# Varying an antibody Fv against an XRE family regulator

The target is an XRE family transcriptional regulator from Hyphomicrobiales.

Target sequence, possibly a single domain of the protein: MFCTRMDILEQLAFNLRRIRVANGISQDELALMSNVERAYVGHIERGKKNPTVITLDKLATALNCHIADFFAEIEEESENPTLPRGRKGNGEKGLR

Starting Fv, numbered sequentially along each chain (H: marks heavy, L: marks light, and target residues have no prefix): VH: EVQLVESGAEVKKPGSSVKVSCKASGYTFNKYHIHWVRQAPGQGLEWMGGISPRFDKTRYAQKFQGRVTITADESTSTAYMELSSLRSEDTAVYYCARGLPGYQVTMAVWGQGTTVTVSS VL: QSALTQPASVSGSLGQSVTISCTGTSSDVGYGEFVSWYQQHPGKAPNLMIYEKKRASGVSNRFSGSKSGNTASLTISGLQAEDEADYYCSSLDDYLLVVFGGGTKLTVL

The two are predicted to dock like this:
Amino acid sequence: MFCTRMDILEQLAFNLRRIRVANGISQDELALMSNVERAYVGHIERGKKNPTVITLDKLATALNCHIADFFAEIEEESENPTLPRGRKGNGEKGLR
Amino acid sequence: EVQLVESGAEVKKPGSSVKVSCKASGYTFNKYHIHWVRQAPGQGLEWMGGISPRFDKTRYAQKFQGRVTITADESTSTAYMELSSLRSEDTAVYYCARGLPGYQVTMAVWGQGTTVTVSS
Amino acid sequence: QSALTQPASVSGSLGQSVTISCTGTSSDVGYGEFVSWYQQHPGKAPNLMIYEKKRASGVSNRFSGSKSGNTASLTISGLQAEDEADYYCSSLDDYLLVVFGGGTKLTVL
């Protein structure tokens, strides 16, 4: 649900998770690819951390997106969804 | 213009291997995932795996785990798919495809396809 | 085998609308996060039409994507002869691996 009063950390959490899933990578994989601590990625996606601009840049680079994408307005829908679903980790099944 | 150009058709015997190349141009190669998708005659699309060239990170469909190797060479902007222990049911057209910014699991640009025929 | 189920064929008359369904398990499609649609004409590579309900660049607004529960739908309105093709949905499984539906042959009558 979007509103003009949404907490910026909630907005970041929602968009980070959405973009990560659209890239087909787990939180663990994102942490490794971005050189960000594993637990910290999880905390950001739960809305519990206020990351630095440098951290956001590392995440955006790994996801091949623009840092501004993490603050995109969340579309309102008549269905009343709040957040996209997360995915189980996927990197442990592939080789390399 | 963004292009993916695949290597030419191949005829292989059962038990051998095939390595198909996918030469990319018109964009920054390592920023986009490359996927490999095959299609047997009269059949649907089947995802085989993909690679993030920047991180040298691969994923494989479980069906192909252990038989497929996907690699990328940034210096030549070329991705490769090698399928080993070929069988007649591996006869198919093999496509490479490039992801979208922000939606790397989506296949926006496709190669022309490489026909691989496995026969004795 | 594919975890996404599509009808083998659908048909519609010129100028009418047709809907092609793509049904997965509740964890694959019912999430609403990500379903893509591809069009393939005989002898050609697939062409991206829809991703996450958005139309790919250059795709006619006659094509739209929607979702209800664990079923995604591609709707083609104002059917034209060139819409006759095979259509594939794709999504992610629980391990974030790409899966395709079995494909739907659209015949324009």

Every structure here is a computed model, and every binding outcome is a prediction drawn from those models rather than a measurement.

## 1. L:Gly30 to Trp

With L:Gly30 to Trp, predicted binding is about the same as for the starting design, our first baseline. The glycine in CDR-L1 has no steady contact with the target, while tryptophan lays its ring against the target's Leu83 and Pro84. That added hydrophobic contact brings no evident gain, so glycine stays.

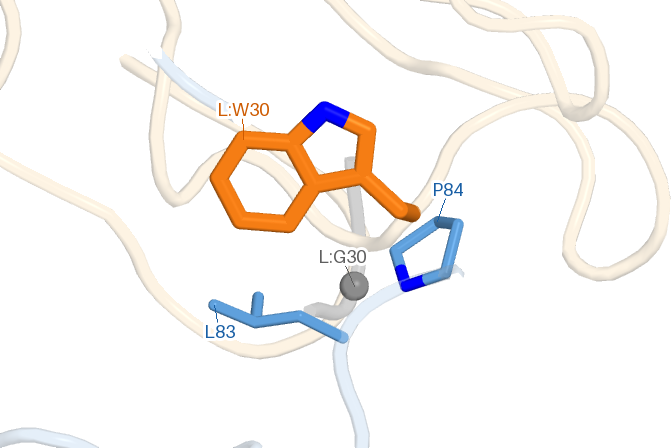
L:Gly30 to Trp near Leu83 and Pro84, with the old binder laid onto the new pose, the old side chain gray, the new one orange and target residues blue. The close-ups each come from a single predicted structure, whose polar contacts are dashed; some don't hold up in repeat predictions, and the text doesn't count them.

## 2. H:Arg54 to Lys

Benchmarked against the baseline, the H:Arg54 to Lys variant ranks about equally for predicted binding. Either side chain at this CDR-H2 position only grazes the target's Thr61. The replacement keeps the positive charge and disturbs little, and the baseline is unchanged.

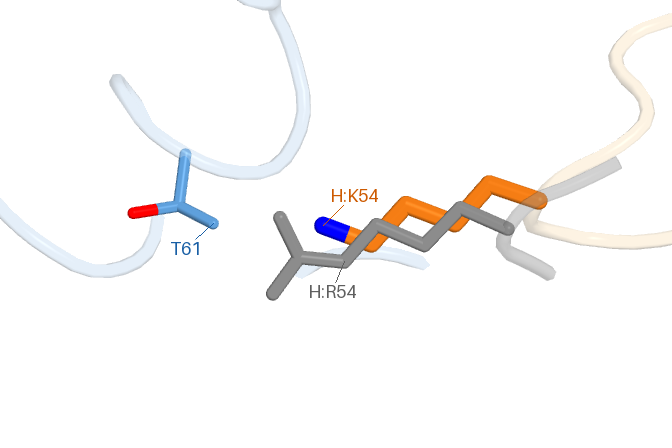
H:Arg54 to Lys beside the target's Thr61.

## 3. H:Arg54 to Ser, L:Tyr31 to Ser and L:Leu96 to Thr

For the variant combining H:Arg54 to Ser, L:Tyr31 to Ser and L:Leu96 to Thr, we'd expect far weaker binding than the baseline's. It has no reliable modelled pose, so only the old contacts can guide us.

H:Arg54 brushes Thr61, and L:Tyr31 in CDR-L1 has no steady partner, but L:Leu96 in CDR-L3 rests against the target's Gly24 and Ile25. A shorter, more polar threonine could spoil that fit, although the three effects cannot be separated here. None of the replacements is kept.

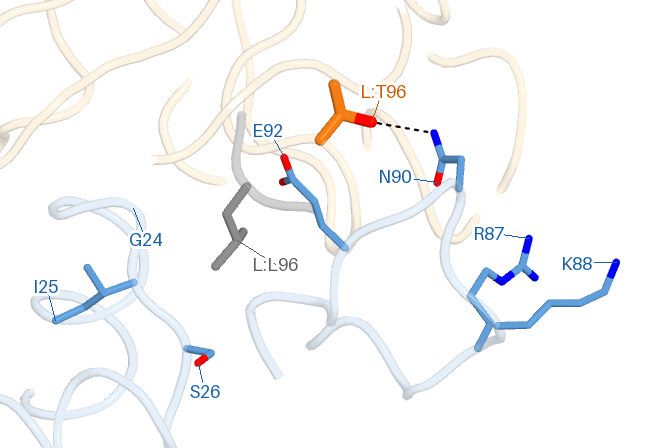
L:Leu96 to Thr, with target residues including Gly24, Ile25 and Ser26.

## 4. H:Arg59 to Asn

The predicted interaction between the target and the H:Arg59 to Asn variant is essentially unaffected. This CDR-H2 arginine forms a hydrogen bond to the backbone of Gly24 and a salt bridge with Glu29. Asparagine bonds to the target's Arg87 instead. Either the new bond compensates or the old contacts are worth less than they look. Arginine remains in the baseline.

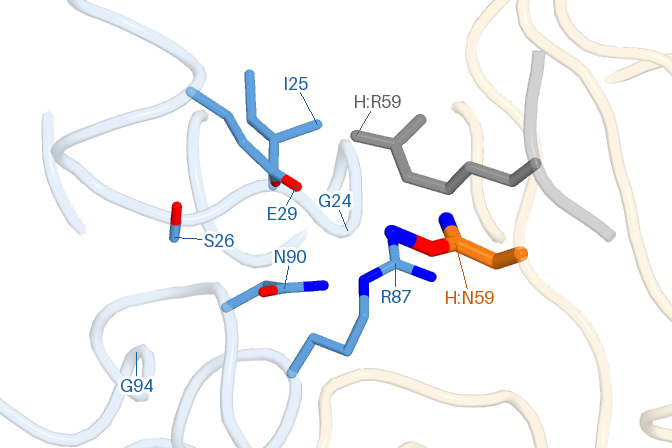
H:Arg59 to Asn, with target residues including Gly24, Glu29 and Arg87.

## 5. H:Arg59 to Tyr, H:Gly102 to Leu and L:Tyr95 to Asn

Under H:Arg59 to Tyr, H:Gly102 to Leu and L:Tyr95 to Asn, predicted affinity moves upward. The pose shifts, and tyrosine at H:59 trades arginine's polar bonds for glancing contact with Gly24, Ile25, Glu29 and Met33. In CDR-L3, L:95 gives up its packing against Asn90 and just reaches the target's Arg96.

In CDR-H3, H:Gly102 only skims the target, whereas leucine settles against Ile19, Cys65 and Asp69. Covering that partly hydrophobic patch is a plausible source of the gain, but this variant does not isolate it. All three replacements enter the new baseline.

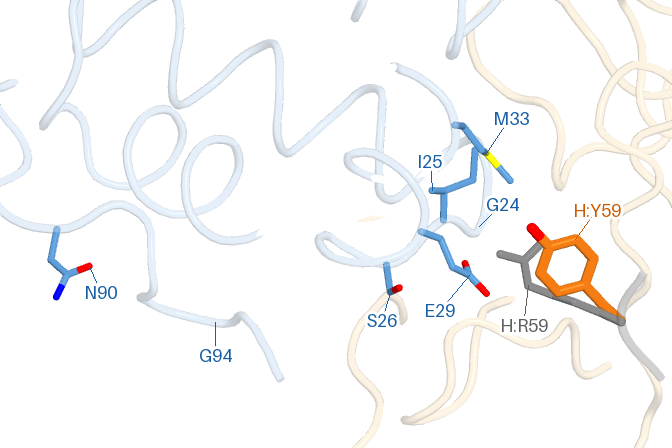
H:Arg59 to Tyr, with target residues including Gly24, Ile25, Glu29 and Met33.

## 6. H:Tyr59 to Leu

With H:Tyr59 to Leu, the prediction is worse than the baseline's. The pose moves, and leucine keeps a faint touch on Gly24 and Glu29 while losing tyrosine's light contact with Ile25 and Met33. A branched, nonpolar side chain may be a poor neighbor for a backbone carbonyl and a carboxylate, though such slight contacts explain little. Tyrosine is retained.

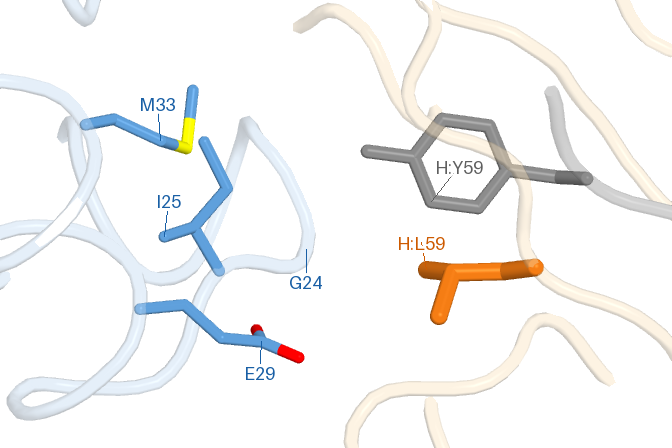
H:Tyr59 to Leu near the target's Gly24, Ile25, Glu29 and Met33.

## 7. H:Arg54 to Thr, H:Leu102 to Gln and H:Gln104 to His

Benchmarked against the baseline, the variant with H:Arg54 to Thr, H:Leu102 to Gln and H:Gln104 to His ranks far lower for predicted binding. It cannot be placed on the target with confidence.

In the baseline, H:Arg54 bonds to the backbone of Thr61, and H:Leu102 covers the Ile19 patch. H:Gln104, also in CDR-H3, pairs backbone to backbone with Ala22 and both bonds to and leans on Asn23. A polar amide at H:102 or a ring at H:104 could unsettle this loop, but no single replacement can be blamed. All are dropped.

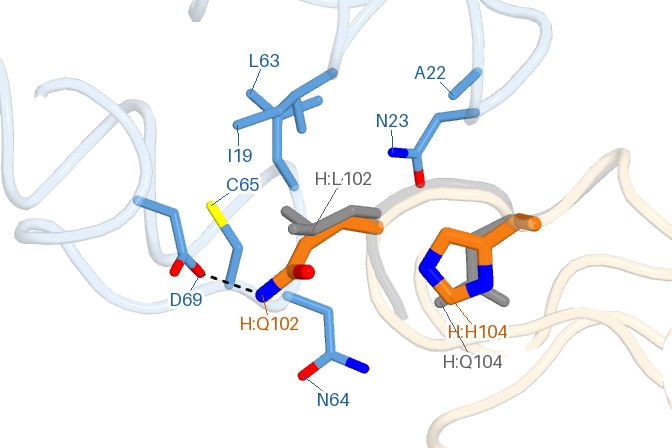
H:Leu102 to Gln and H:Gln104 to His, with target residues including Ile19, Ala22, Asn23, Cys65 and Asp69.

## 8. H:Arg54 to Trp

For the H:Arg54 to Trp variant, we'd expect binding on par with the baseline's. Tryptophan keeps a hydrogen bond to the Thr61 backbone, adds one to the Ala62 backbone and lies against Asn64. As the pose adjusts, H:Phe55 picks up Asn23, Ile25 and Leu63 but leaves Ala62, and H:Lys57 leaves Met33. The gains and losses may cancel, and arginine stays.

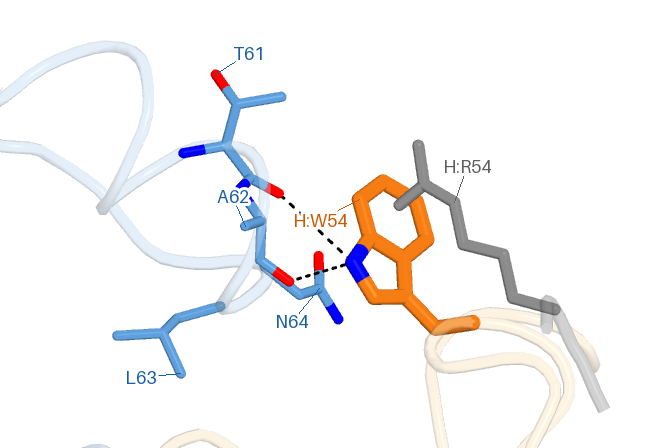
H:Arg54 to Trp beside target residues Thr61 through Asn64, with the old binder laid onto the new pose.

## 9. L:Leu92 to Asp

The predicted interaction between the target and the L:Leu92 to Asp variant suffers badly. This CDR-L3 leucine sits against the target's Val21, and with aspartate no trustworthy pose emerges. The likely cost is twofold: hydrophobic packing disappears, and a carboxylate would have to shed water to face a nonpolar side chain. The baseline keeps leucine.

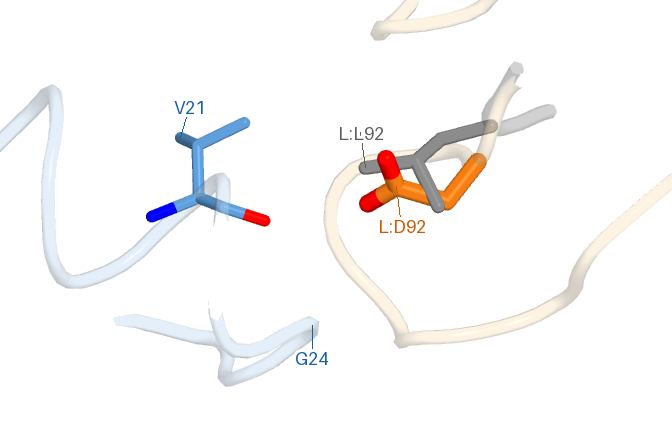
L:Leu92 to Asp near the target's Val21 and Gly24, with the variant laid onto the earlier design's pose.

## 10. H:Tyr59 to Arg

Under H:Tyr59 to Arg, the binder's predicted affinity rises. Where tyrosine makes only passing contact, arginine presses against Gly24 and hydrogen bonds to its backbone, which may account for the gain. The pose shifts, and H:Lys57 loses its contact with Met33.

This variant becomes the baseline. Because it restores the starting residue, it also suggests that variant 5 owes its improvement to H:Leu102, L:Asn95 or both, in spite of the tyrosine.

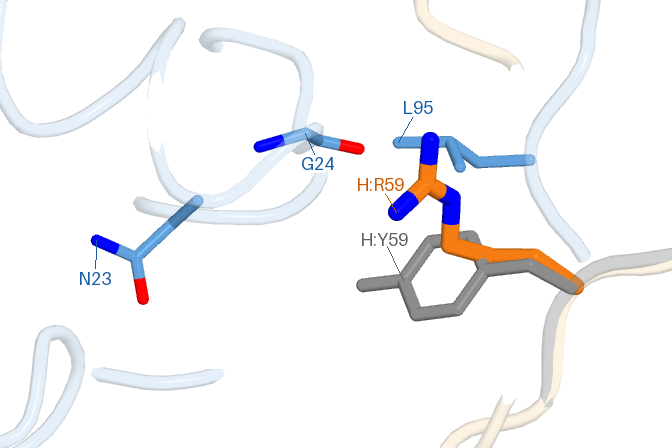
H:Tyr59 to Arg near the target's Asn23, Gly24 and Leu95, with the old binder laid onto the new pose.

## 11. H:Val105 to Asp, L:Glu33 to Asp and L:Leu96 to Asp

With H:Val105 to Asp, L:Glu33 to Asp and L:Leu96 to Asp, predicted binding is far worse than the baseline's, and the complex has no dependable pose.

In the baseline, H:Val105 in CDR-H3 shares a backbone hydrogen bond with Ala22 and nestles against Ala22 and Asn23. L:Glu33 in CDR-L1 forms a salt bridge with Arg18, and L:Leu96 covers Gly24 and Ile25. The variant puts charge at two packing positions and shortens the acid that reaches Arg18. Any of these could hurt, and none is carried forward.

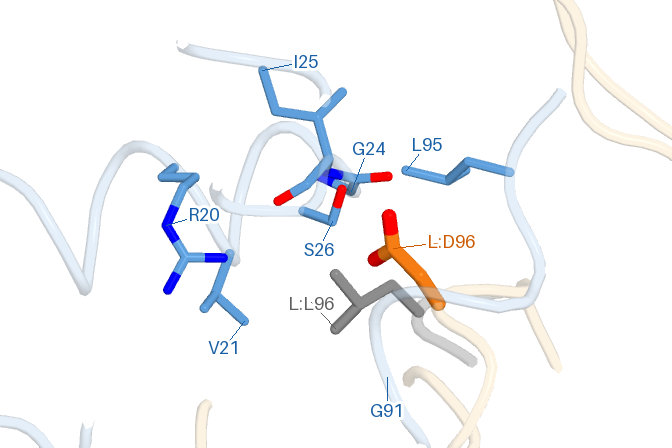
L:Leu96 to Asp near target residues including Val21, Gly24 and Ile25, with the variant laid onto the earlier design's pose.

## 12. H:Arg59 to Asn

Benchmarked against the current baseline, H:Arg59 to Asn ranks about equally for predicted binding. In a shifted pose, asparagine lacks arginine's bond to Gly24 and only brushes Gly24 and Glu29. As in variant 4, that bond looks dispensable, so it is unlikely to be the whole reason arginine outranks tyrosine. The baseline stands.

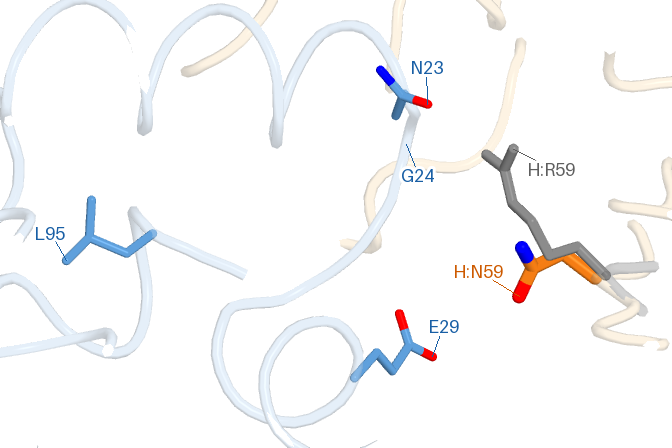
H:Arg59 to Asn near the target's Asn23, Gly24, Glu29 and Leu95.

## 13. L:Leu96 to Val

For the L:Leu96 to Val variant, we'd expect much weaker binding than the baseline's. Leucine lies on Gly24 and Ile25, whereas the shorter valine meets Val21 and Gly24. The pose changes, and L:Phe34 in CDR-L1 loses its packing against Arg18 and Val21. A new salt bridge from H:Arg59 to Glu29 does not make up the difference.

Hydrophobicity alone is apparently not enough here. Leucine's reach and shape may seat the neighboring light-chain residues, which also fits the poor showing of the variants with threonine or aspartate at this position. Leucine stays.

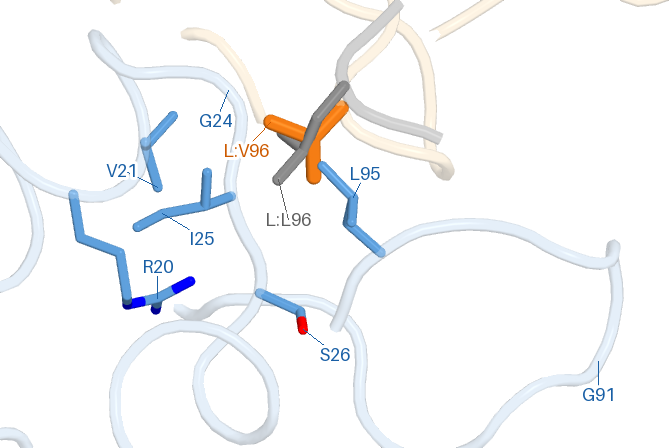
L:Leu96 to Val, with target residues including Val21, Gly24 and Ile25.

## 14. H:Arg54 to Asn

The modelled interaction between the target and the H:Arg54 to Asn variant is about as strong as the baseline's. Arginine here hydrogen bonds to Asn64, which asparagine scarcely reaches, and in the altered pose H:Arg59 gains a salt bridge with Glu29. Together with the lysine and tryptophan results, this suggests a tolerant position. The replacement is not adopted.

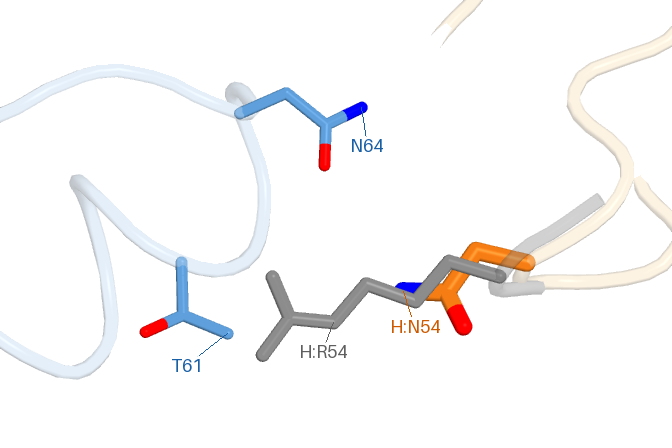
H:Arg54 to Asn beside the target's Thr61 and Asn64.

## 15. H:Val105 to Ile, L:Lys53 to Asn and L:Asp94 to Glu

Under H:Val105 to Ile, L:Lys53 to Asn and L:Asp94 to Glu, predicted affinity hardly moves. Isoleucine preserves valine's backbone bond with Ala22 and its packing against Ala22 and Asn23. In CDR-L2, L:53 exchanges a salt bridge with Glu77 for a slight touch on Glu76, while L:94 in CDR-L3 has no steady contact either way.

The pose shifts, adding salt bridges from H:Arg59 to Glu29 and from L:Glu33 to Arg17, and bringing L:Leu96 against Ser26. These may offset the lost bridge. The baseline is unchanged.

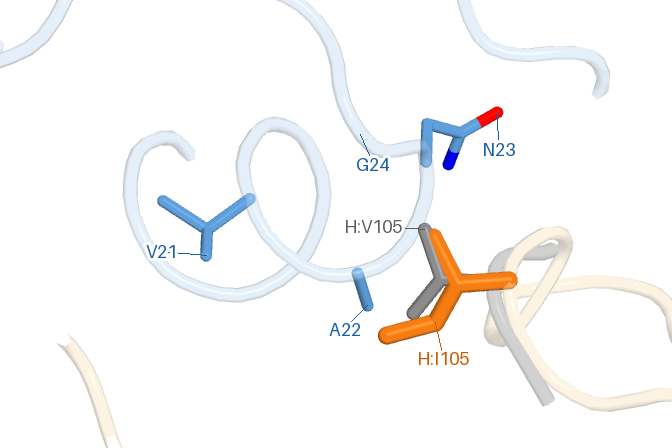
H:Val105 to Ile beside target residues Val21 through Gly24.

## 16. H:Arg59 to Met

With H:Arg59 to Met, the prediction is roughly equivalent to the baseline's. The pose moves, and methionine merely skims Gly24 without arginine's hydrogen bond. Neither charge nor polarity seems required, then, and the contacts do not explain why methionine and asparagine are tolerated when tyrosine and leucine fall behind. Arginine is kept.

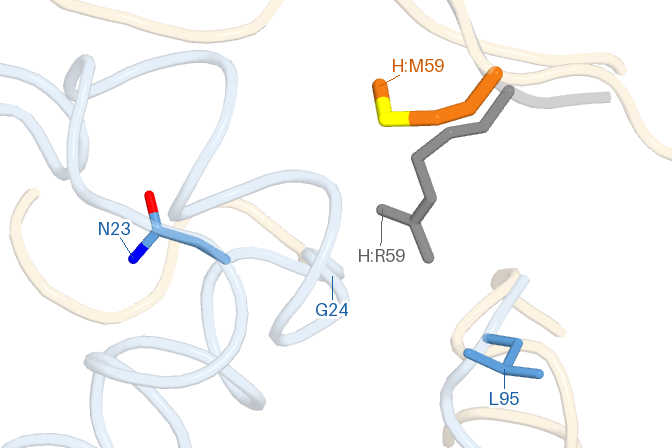
H:Arg59 to Met near the target's Asn23, Gly24 and Leu95.

## 17. H:His33 to Arg

Benchmarked against the baseline, the H:His33 to Arg variant ranks lower for predicted binding. The CDR-H1 histidine lightly touches Asn23, and arginine hydrogen bonds to that residue's backbone. In the shifted pose, H:Arg59 also bridges to Glu29 and H:Tyr103 meets Ala22.

These added contacts do not explain a loss. Fitting a long, charged side chain so close to the target may carry a cost of its own. Histidine stays.

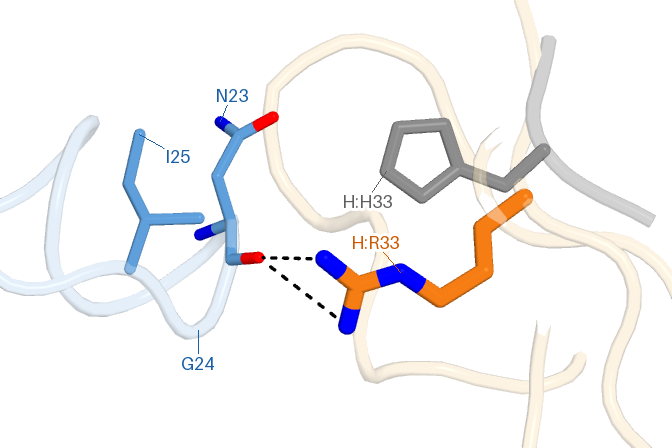
H:His33 to Arg beside the target's Asn23, Gly24 and Ile25.

## 18. H:Ser52 to Ile

For the H:Ser52 to Ile variant, we'd expect stronger binding than the baseline's. The small CDR-H2 serine has no steady target contact, while isoleucine reaches Met33 and packs against it. The pose adjusts, with H:His33 settling onto Asn23 and H:Leu102 losing Cys65. Pairing a hydrophobic side chain with the nonpolar methionine is the likely benefit, and the replacement is kept.

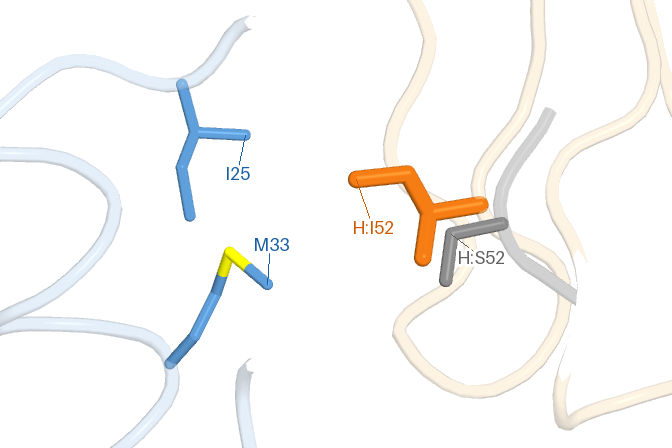
H:Ser52 to Ile near the target's Ile25 and Met33.

## What this target wants from a binder

Variant 18 is the best design overall, with a confidently modelled interface and far better predicted binding than the start. It carries H:Ser52 to Ile, H:Gly102 to Leu and L:Tyr95 to Asn.

Final sequence: VH: EVQLVESGAEVKKPGSSVKVSCKASGYTFNKYHIHWVRQAPGQGLEWMGGIIPRFDKTRYAQKFQGRVTITADESTSTAYMELSSLRSEDTAVYYCARGLPLYQVTMAVWGQGTTVTVSS VL: QSALTQPASVSGSLGQSVTISCTGTSSDVGYGEFVSWYQQHPGKAPNLMIYEKKRASGVSNRFSGSKSGNTASLTISGLQAEDEADYYCSSLDDNLLVVFGGGTKLTVL

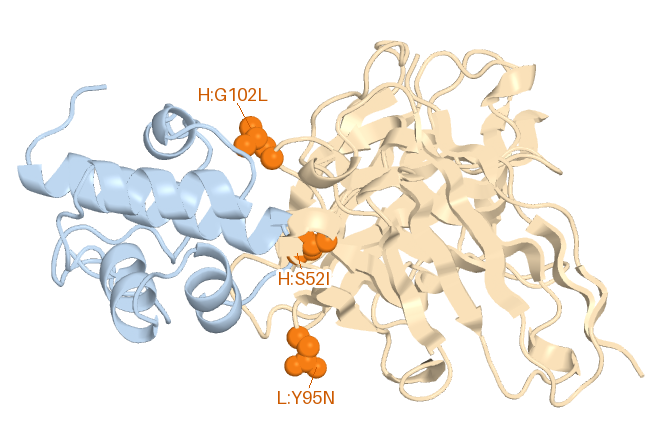
The whole final complex, with the target pale blue, the binder pale orange and side chains that differ from the start as orange spheres.

The predictions favor a close, largely hydrophobic fit around the target's Val21 through Ile25, where a helix runs into a loop. L:Leu92 covers Val21, L:Leu96 covers Gly24 and Ile25, and the aromatic L:Phe34 lies across Arg18, Val21 and Ala22. H:Gln104 and H:Val105 hold Ala22 through backbone hydrogen bonds, and isoleucine appears acceptable at H:105.

Around that core, they favor nonpolar side chains that reach nearby patches: isoleucine at H:52 against Met33 and probably leucine at H:102 against Ile19, though the latter is never tested alone. Salt bridges link L:Glu52 to Arg18, L:Lys53 to Glu77 and H:Lys57 to Glu29, but their individual worth is unknown. H:54 accepts arginine, lysine, tryptophan or asparagine, and H:59 accepts arginine, asparagine or methionine.

The predictions disfavor tyrosine or leucine at H:59 and arginine at H:33. Above all, they argue against putting acidic side chains into the hydrophobic core or shortening L:Leu96, even to something as similar as valine.